# Fitting an antibody to an ArsR-family regulator

How can an antibody hold a surface where greasy side chains lie beside charged ones? This site, on an ArsR-family transcription regulator from Lactobacillaceae, is largely helical, with adjoining loops and strands. Covering its nonpolar groups releases water, but covering its polar groups costs energy unless they find new partners.

The target sequence: MENEMDHEMIVKRLAELMPPTDELSRITAIFKALGDPTRARIIYALAVSKLSVGELATGLALTQSNVSHQLTVLKQLKLVVGTRNGRNVHYQLADKHIISIFQQVAAHAEEADN

The starting antibody Fv: VH: DVQLQESGPSLVKPSQTLSLTCSVTGDDVSMYQVSWIRKFPGNRLEYMGFVLAFGTIAYNPSLKSRISITRDTSKNQYYLDLNSVTTEDTATYYCANGPLEYWGQGTLVTVSA VL: DIVLTQSPATLSVTPGNSVSLSCRASQSVGQLLHWYQQKSHESPRLLIKYVKFLDSGIPSRFSGSGSGTDFTLSINSVETEDFGMYFCQQVFQRHSTFGGGTKLEIK

Here is the predicted structure of the unmutated complex.
Amino acid sequence: MENEMDHEMIVKRLAELMPPTDELSRITAIFKALGDPTRARIIYALAVSKLSVGELATGLALTQSNVSHQLTVLKQLKLVVGTRNGRNVHYQLADKHIISIFQQVAAHAEEADN
Amino acid sequence: DVQLQESGPSLVKPSQTLSLTCSVTGDDVSMYQVSWIRKFPGNRLEYMGFVLAFGTIAYNPSLKSRISITRDTSKNQYYLDLNSVTTEDTATYYCANGPLEYWGQGTLVTVSA
Amino acid sequence: DIVLTQSPATLSVTPGNSVSLSCRASQSVGQLLHWYQQKSHESPRLLIKYVKFLDSGIPSRFSGSGSGTDFTLSINSVETEDFGMYFCQQVFQRHSTFGGGTKLEIK
């Protein structure tokens, strides 16, 4: 039937192309964090402007404790950064990569949207 | 941190297309929303439309048949086209970034024969 | 459209006194309302986000209150630099709208 050696070569090549397990775990943790509806809404809000916890809570109709918790998750994954501005910490998206991810996902979703 | 500047003609004839450019400088300017707002004689402000960082565009419904907002992220430029203008489109045109925290200086466009 | 009605249209005040400017929405906008100042020959300046959060660099004599349909911008002890136009903006709908403005002028 199938050649055992050919199958083993294919499997070996796939394994050599995989990122190390710890890198893959970091990648999947980022996607898991971005897949949450509340965190996605926070990311969209931060694509409008830099915002404090209070401003995010008011703008999204969420509690401050909920927003603070969600920002801690995003910050730990380096998806957002906080900067002190007067009496408050203002948050912003860490870099353009997050914008690009959402741009591509939004474009894909719109193609299926009919 | 962010600076915006509108550019384009100061005089446009009726029935022509008004075309303006907003040039944005500063850190990661493509990461934030850009909006177009105009101020009529008599101090009335009108929100014309916006483009989100993620590419979504939305227009004022009263302008939807005549307005186009586009961008070129490689140049950090945002464009406003308003078709079929009349003297009622005479206004100072602004672009703004964020929750309208950073505004350009504005450019007066007069529509006159 | 959500209509924002600002009153009074003009408010005359002696520096040192306090004032309140009103913005009323034609339907509830929750707390999704911003305030702007515009002086002659200048671009608008964001003062307050979401009813009550002062923008960076705005003096503490400015404050805001309200929810739903009735909103107030308060200026405690008006200074000469505060004269100009004041606008409210709703950000509840995707199509945002501005109020007609209140002119604050010296008495």

Numbering is sequential along each chain, and antibody residues are marked VH or VL. Every structure here, and every gain, loss or lack of change, is a computational estimate rather than a measurement. Each variant is compared with the baseline, the best design so far.

## 1. VH 30 and 54, VL 53

What happens with VH S30E in CDR-H1, VH F54Y in CDR-H2 and VL F53N in CDR-L2? Predicted binding is greatly reduced.

In the baseline, VH S30 grazes target K96, VH F54 lies against Y44, A47, I99, F102 and Q103, and VL F53 covers G54, E55 and T58. Making both phenylalanines more polar may weaken that packing, but the variant has no reliable pose to check.

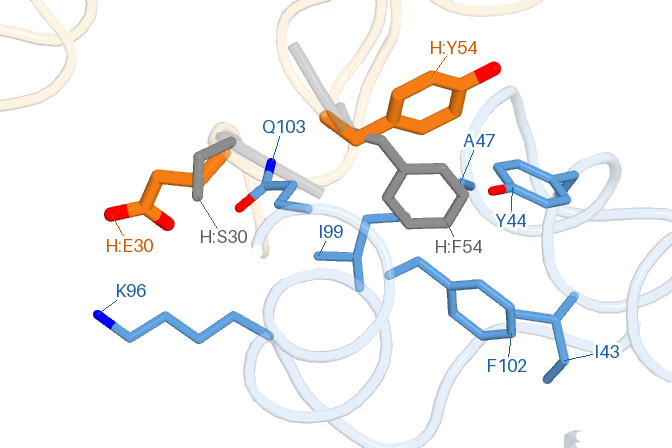
VH F54Y and S30E near target Y44, K96, I99 and F102, with old side chains gray, new ones orange and target residues blue. Only one of the repeated predictions is pictured each time, with dashes for its possible hydrogen bonds; the text follows the consensus of the predictions, so the two can differ.

## 2. VH 32

Does removing one hydroxyl, through VH Y32F in CDR-H1, matter? The variant is far less likely to bind, by the model.

The tyrosine rests on target V48, S49 and K50. Phenylalanine could in principle do the same, yet no dependable placement emerges, and the contacts do not explain the drop.

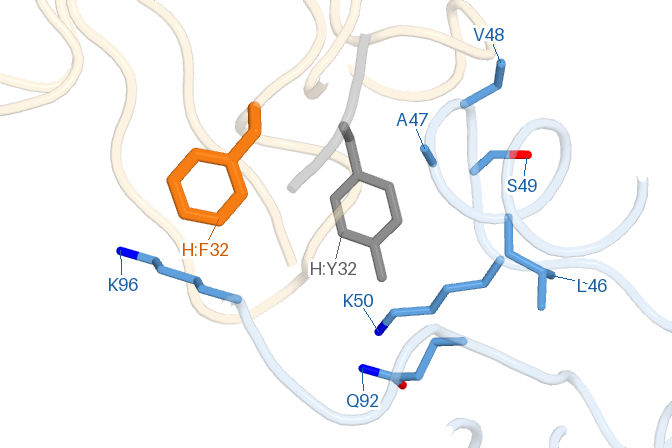
VH Y32F, laid onto the earlier pose, near target V48, S49 and K50.

## 3. VH 31 and 33, VL 49

How do VH M31I and Q33F in CDR-H1 fare with the framework edit VL K49H? They are expected to reduce affinity sharply.

VH M31 spreads over target L93, D95, K96 and I99, VH Q33 bonds backbone to backbone with A47, and VL K49 forms a salt bridge with E55. Isoleucine is stiffer than methionine, phenylalanine bulkier than glutamine, and histidine mostly uncharged. Any of these could matter, as the pose is unresolved.

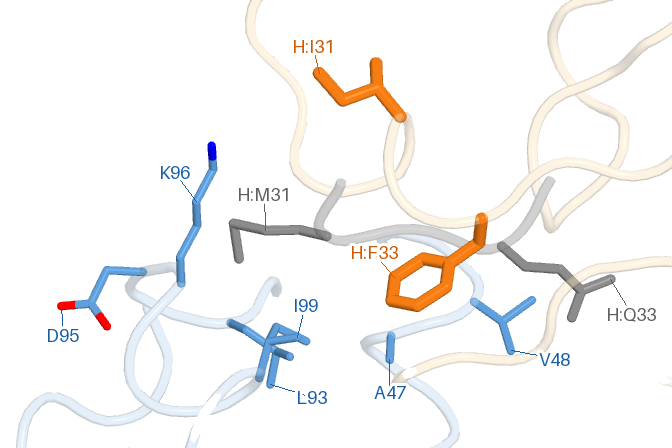
VH M31I and Q33F, laid onto the earlier pose, near target A47, V48, L93 and I99.

## 4. VH 31 and 32, VL 49

What about VH M31G and Y32F with VL K49R? This combination underperforms badly in silico.

Arginine keeps the charge that pairs with target E55, but glycine removes the side chain covering L93 and I99. VH Y32F is also costly by itself on this baseline, so without a trustworthy pose the other edits are hard to judge.

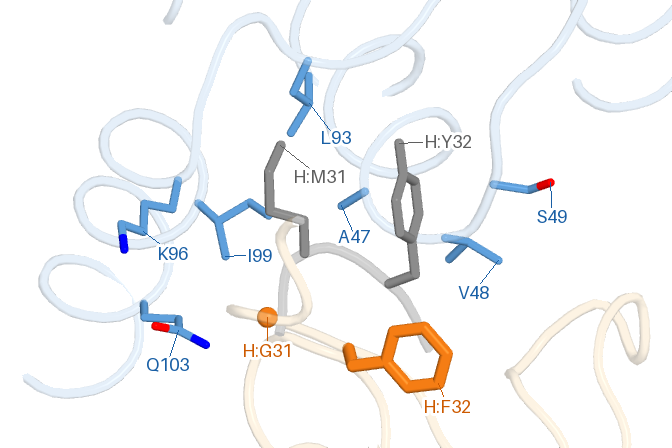
VH M31G and Y32F near target V48, S49, L93 and I99.

## 5. VL 32

What does VL L32F do in CDR-L1? It is expected to hurt binding.

The leucine sits against target G59, where the absence of a side chain allows a close approach to the helix. A ring changes the shape offered there, but the model cannot place this variant with confidence, so the cause stays open.

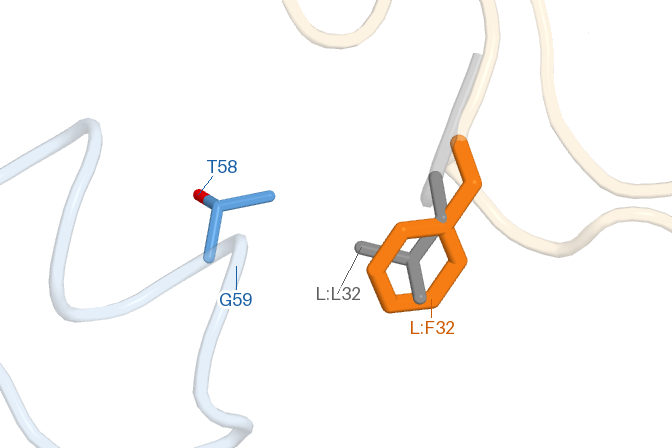
VL L32F beside target T58 and G59.

## 6. VH 28, 33 and 54, VL 50

Now take VH D28W, Q33F and F54S with VL Y50D in CDR-L2: what follows? Predicted binding falls steeply.

No clear pose results, but the old contacts suggest reasons. Tryptophan removes an acid beside target K96, and serine gives up the ring against Y44 and F102. VL Y50 covers target E55, T58 and G59, where aspartate could repel E55.

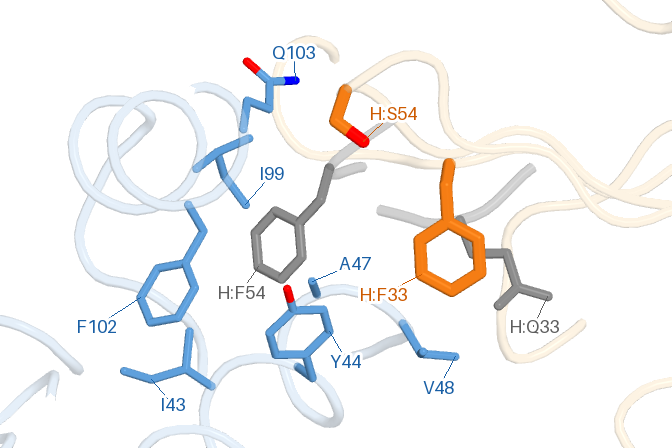
VH F54S and Q33F, laid onto the earlier pose, near target Y44, A47, V48 and F102.

## 7. VH 52

What does VH L52F do in CDR-H2? It is expected to enhance affinity, and becomes part of the baseline.

Leucine only brushes target V48, whereas phenylalanine packs against Y44, A47 and V48, although VH Q33 loses its own packing on V48. The broader ring probably covers nonpolar helix surface that leucine leaves exposed. As a lone edit, it can take the credit.

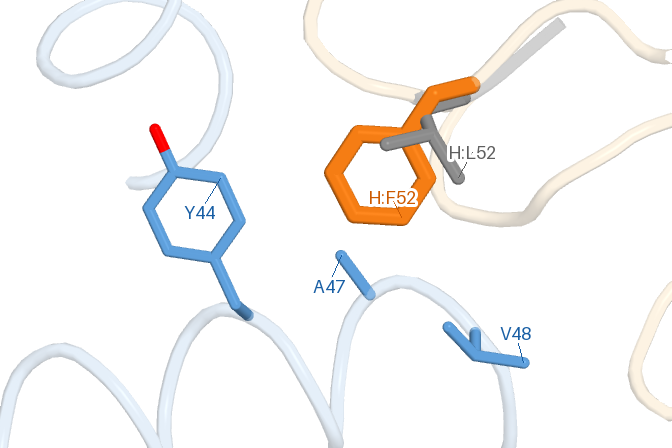
VH L52F beside target Y44, A47 and V48.

## 8. VH 54, 57 and 99

What comes of VH F54L and I57L in CDR-H2 with VH P99L in CDR-H3? The variant outperforms the baseline in silico, and all three edits carry forward.

VH L54 gives up target I43 and A47, keeps Y44, I99 and F102, and adds Q103, including a hydrogen bond from its own backbone. VH L99 extends proline's contact with target S49 to L51. VH 57 has no lasting contact either way.

Elsewhere, VH Q33 regains target V48 and bonds to its backbone, VH E101 hydrogen-bonds to S49, and VL F53 leaves T58. The loops seem to settle more closely, though no single edit can be credited.

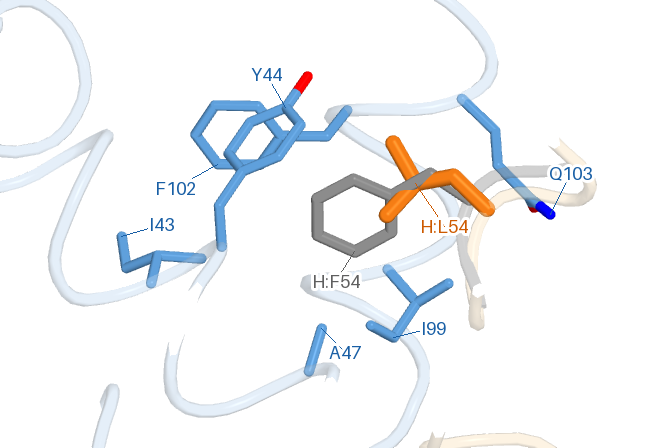
VH F54L near target Y44, I99, F102 and Q103.

## 9. VH 32, 34 and 58, VL 93

How does VH Y32F fare alongside VH V34S in CDR-H1, VH A58S in CDR-H2 and VL Q93N in CDR-L3? Predicted binding is improved, and this becomes the baseline.

VH F32 covers target V48, S49 and K50 just as tyrosine does, and the other positions make no stable target contact, so the contacts leave the gain unexplained. Compare variant 2: the edit that is costly there is tolerated here, suggesting that its effect depends on the surrounding residues.

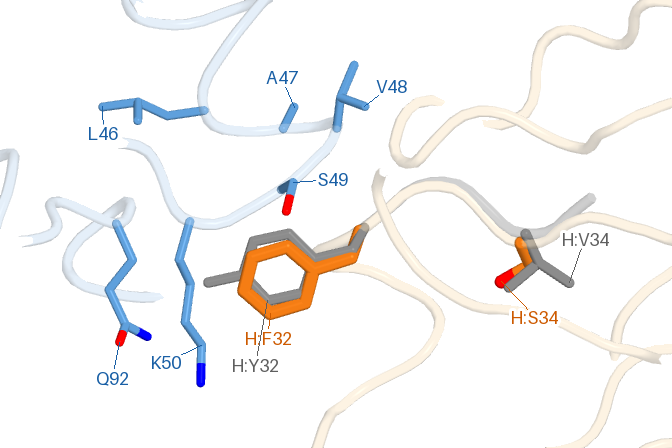
VH Y32F and V34S, with target V48, S49 and K50.

## 10. VH 54

What happens with VH L54Y alone? The variant is less likely to bind, by the model.

Tyrosine keeps target Y44, I99 and Q103, including the hydrogen bond, but loses F102. New contacts of VH F32 with target Q92 and VH A53 with I99 do not compensate. A long ring with a polar tip may fit this greasy patch less well than leucine.

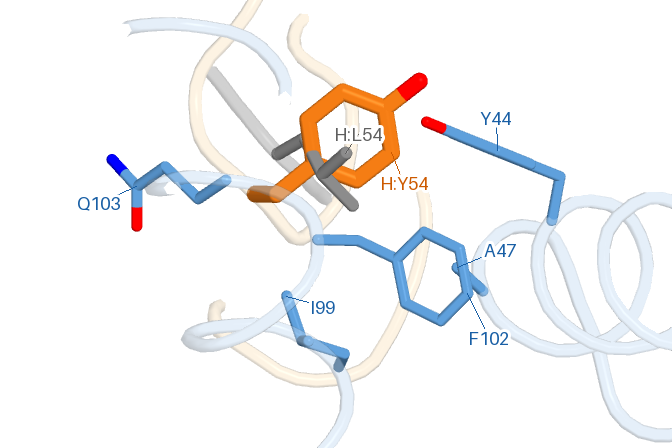
VH L54Y near target Y44, I99, F102 and Q103.

## 11. VH 32

And the single edit VH F32D? It is expected to reduce affinity greatly.

Nearby target K50 might seem to invite an acid, but the ring also covers V48 and S49. Aspartate is short and costly to strip of water, so it probably cannot replace that packing. The model finds no convincing pose.

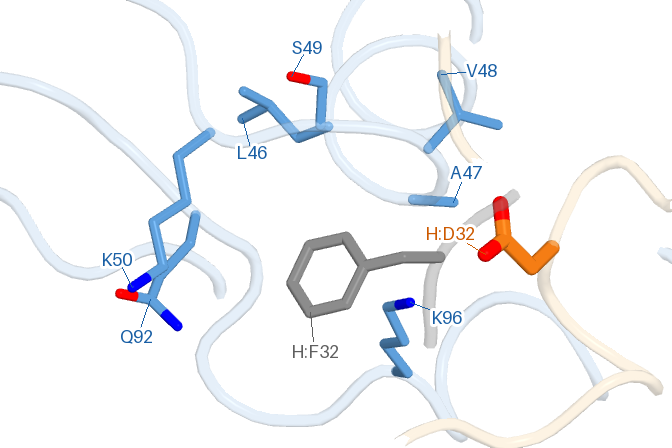
VH F32D near target V48, S49 and K50.

## 12. VH 30, 32 and 54, VL 50

What do VH S30N, F32Y and L54R do together with VL Y50L? The variant falls far behind in silico.

VH Y32 and VL L50 retain the old contacts, VH N30 still only skims target K96, and VL F53 regains T58. VH R54, however, keeps only Q103, abandoning Y44, I99 and F102. The salt bridge from VH D27 to target K50 and the backbone bonds of VH Q33 also vanish. A charge on the nonpolar patch is a plausible, unisolated cause.

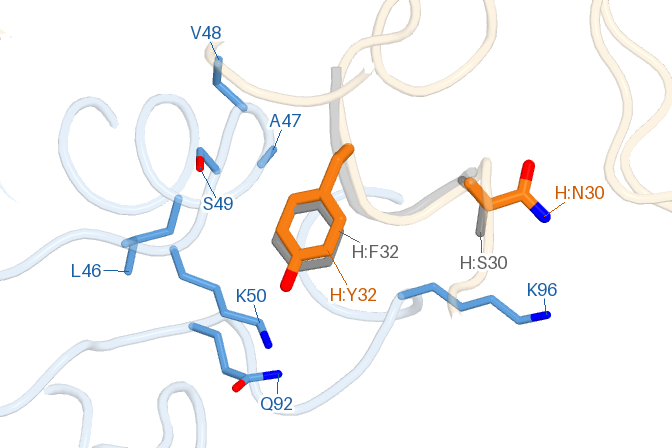
VH F32Y and S30N near target V48, S49, K50 and K96.

## 13. VH 30, 31 and 57, VL 31

What is the effect of VH S30D, M31R and L57P with VL Q31L in CDR-L1? Predicted binding is reduced.

VH D30 gains a salt bridge with target K96, while VH R31 trades packing on L93, D95 and K96 for a hydrogen bond to the L93 backbone. VL 31 stays on target T58, and VH 57 stays clear. VH D27 loses target K50, and VH L54 loses F102. The new polar links apparently do not repay these losses.

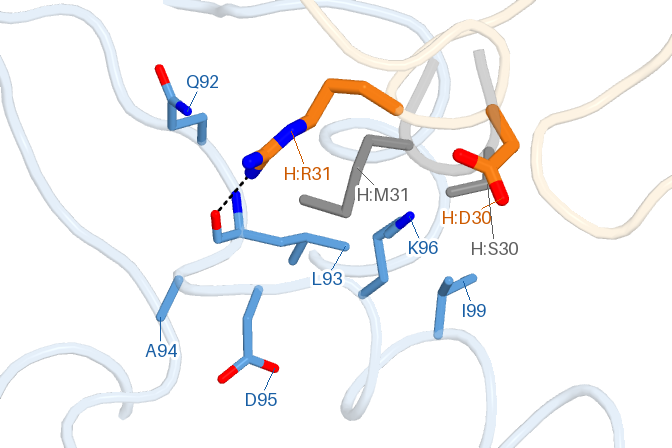
VH M31R and S30D near target L93, D95 and K96.

## 14. VH 27 and 53, VL 32 and 56

How do VH D27K in CDR-H1, VH A53L in CDR-H2, VL L32Y and VL S56D in CDR-L2 combine? They are expected to hurt binding severely.

Reversing the VH 27 charge removes its salt bridge with target K50. VH L53 moves from target A47 to Y44 and I99, VH L54 reaches A106, and VH F32 loses V48, S49 and K50 altogether. VL Y32 adds a bond to the target G59 backbone, and VL D56 keeps the bond to N85. Repulsion or added bulk may be displacing CDR-H1.

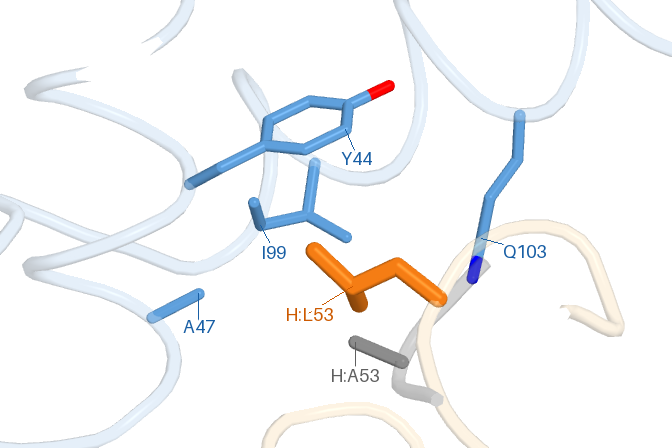
VH A53L, with the old binder laid onto the new pose, near target Y44, A47 and I99.

## 15. VH 32 and 101, VL 50

What follows from VH F32Y, VH E101T in CDR-H3 and VL Y50S? By the model, binding becomes less likely.

VH Y32 adds a hydrogen bond to target Q92, but VH T101 loses glutamate's bond to S49. VL S50 merely grazes T58 where tyrosine covers E55, T58 and G59. VL L32 also leaves target G59, and VH L99 swaps L51 for V48. The shorter side chains probably lack the reach needed.

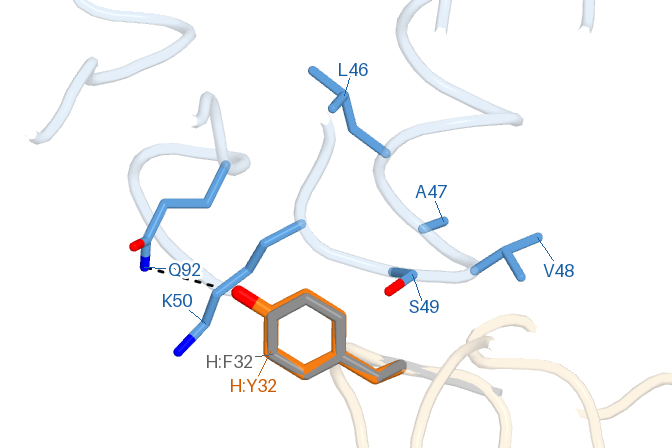
VH F32Y near target V48, S49, K50 and Q92.

## 16. VH 52 and 53, VL 53 and 56

What about VH F52Q and A53K with VL F53W and S56A? The variant underperforms in silico.

VL W53 adds hydrogen bonds to target T58 and the G54 backbone. VH K53 shifts from target A47 to I99 and bonds to Q103 through its backbone, while VH L54 loses that bond. VH Q52 scarcely reaches target Y44 and V48, and VL A56 cannot bond to N85. Given variant 7, losing the VH 52 ring probably contributes.

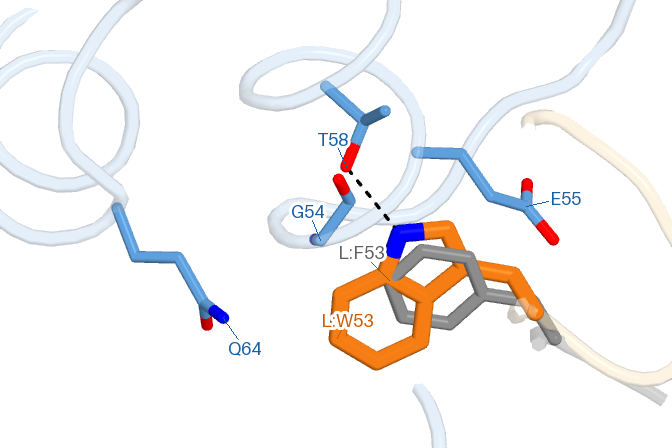
VL F53W near target G54, E55 and T58.

## 17. VH 32, VL 53 and 56

What happens with VH F32Q, VL F53N and VL S56L? They are expected to reduce affinity.

VH Q32 only brushes target A47 and V48, giving up the ring's packing on V48, S49 and K50. VL N53 keeps target E55 but loses G54, and VL L56 has no hydroxyl for N85. Each edit sheds contact, so the cost may be shared.

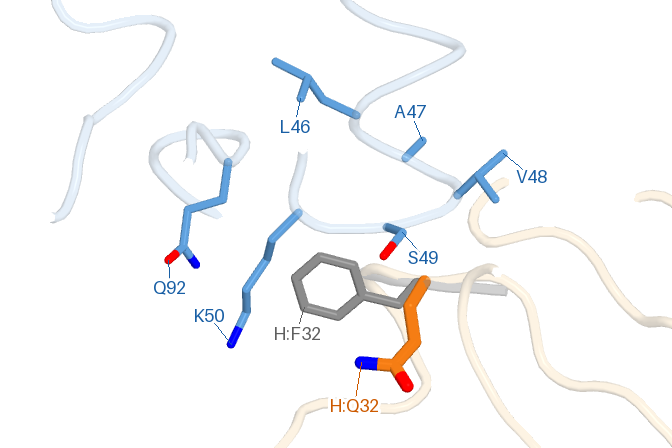
VH F32Q near target A47, V48, S49 and K50.

## The resulting design

Variant 9 is the best overall, carrying VH Y32F, V34S, L52F, F54L, I57L, A58S and P99L, and VL Q93N. It far outperforms the start in silico, although its predicted interface is only moderately certain.

Its sequence: VH: DVQLQESGPSLVKPSQTLSLTCSVTGDDVSMFQSSWIRKFPGNRLEYMGFVFALGTLSYNPSLKSRISITRDTSKNQYYLDLNSVTTEDTATYYCANGLLEYWGQGTLVTVSA VL: DIVLTQSPATLSVTPGNSVSLSCRASQSVGQLLHWYQQKSHESPRLLIKYVKFLDSGIPSRFSGSGSGTDFTLSINSVETEDFGMYFCQQVFNRHSTFGGGTKLEIK

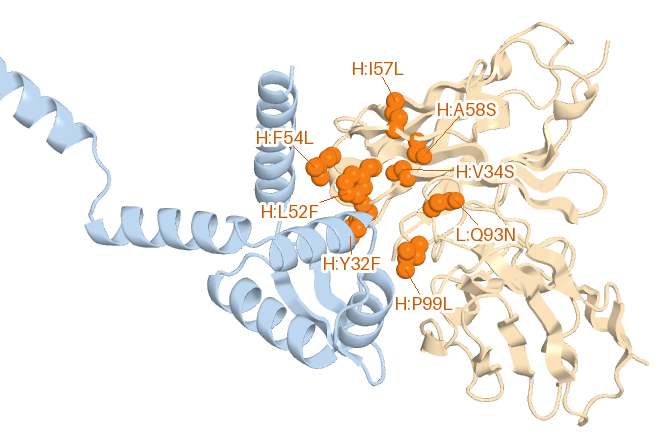
The whole final complex, with the target pale blue, the binder pale orange and side chains that differ from the start as orange spheres.

## What this target wants

The predictions favor nonpolar coverage of the helices: phenylalanine at VH 52 against target Y44, A47 and V48, and leucine rather than tyrosine at VH 54 against Y44, I99 and F102. They also favor a ring at VH 32 over target V48, S49 and K50, with the choice of phenylalanine or tyrosine depending on context.

The remaining preferences rest mostly on combined edits. The best design keeps VH M31 on target L93, VH L99 on L51, a small VH A53 on A47, and VL L32, Y50 and F53 along the helix from G54 to G59. Around these, VH D27 and D28 pair with target K50 and K96, and VL K49 with E55. VH E101 bonds to target S49, VL S56 to N85, and the VH Q33 backbone to A47 and V48.

The predictions argue against a charge at VH 32 and, less directly, against charges at VH 54, charge reversal at VH 27 and small side chains at VL 50. Variants that gain hydrogen bonds or salt bridges while surrendering established packing tend to fare worse in the model.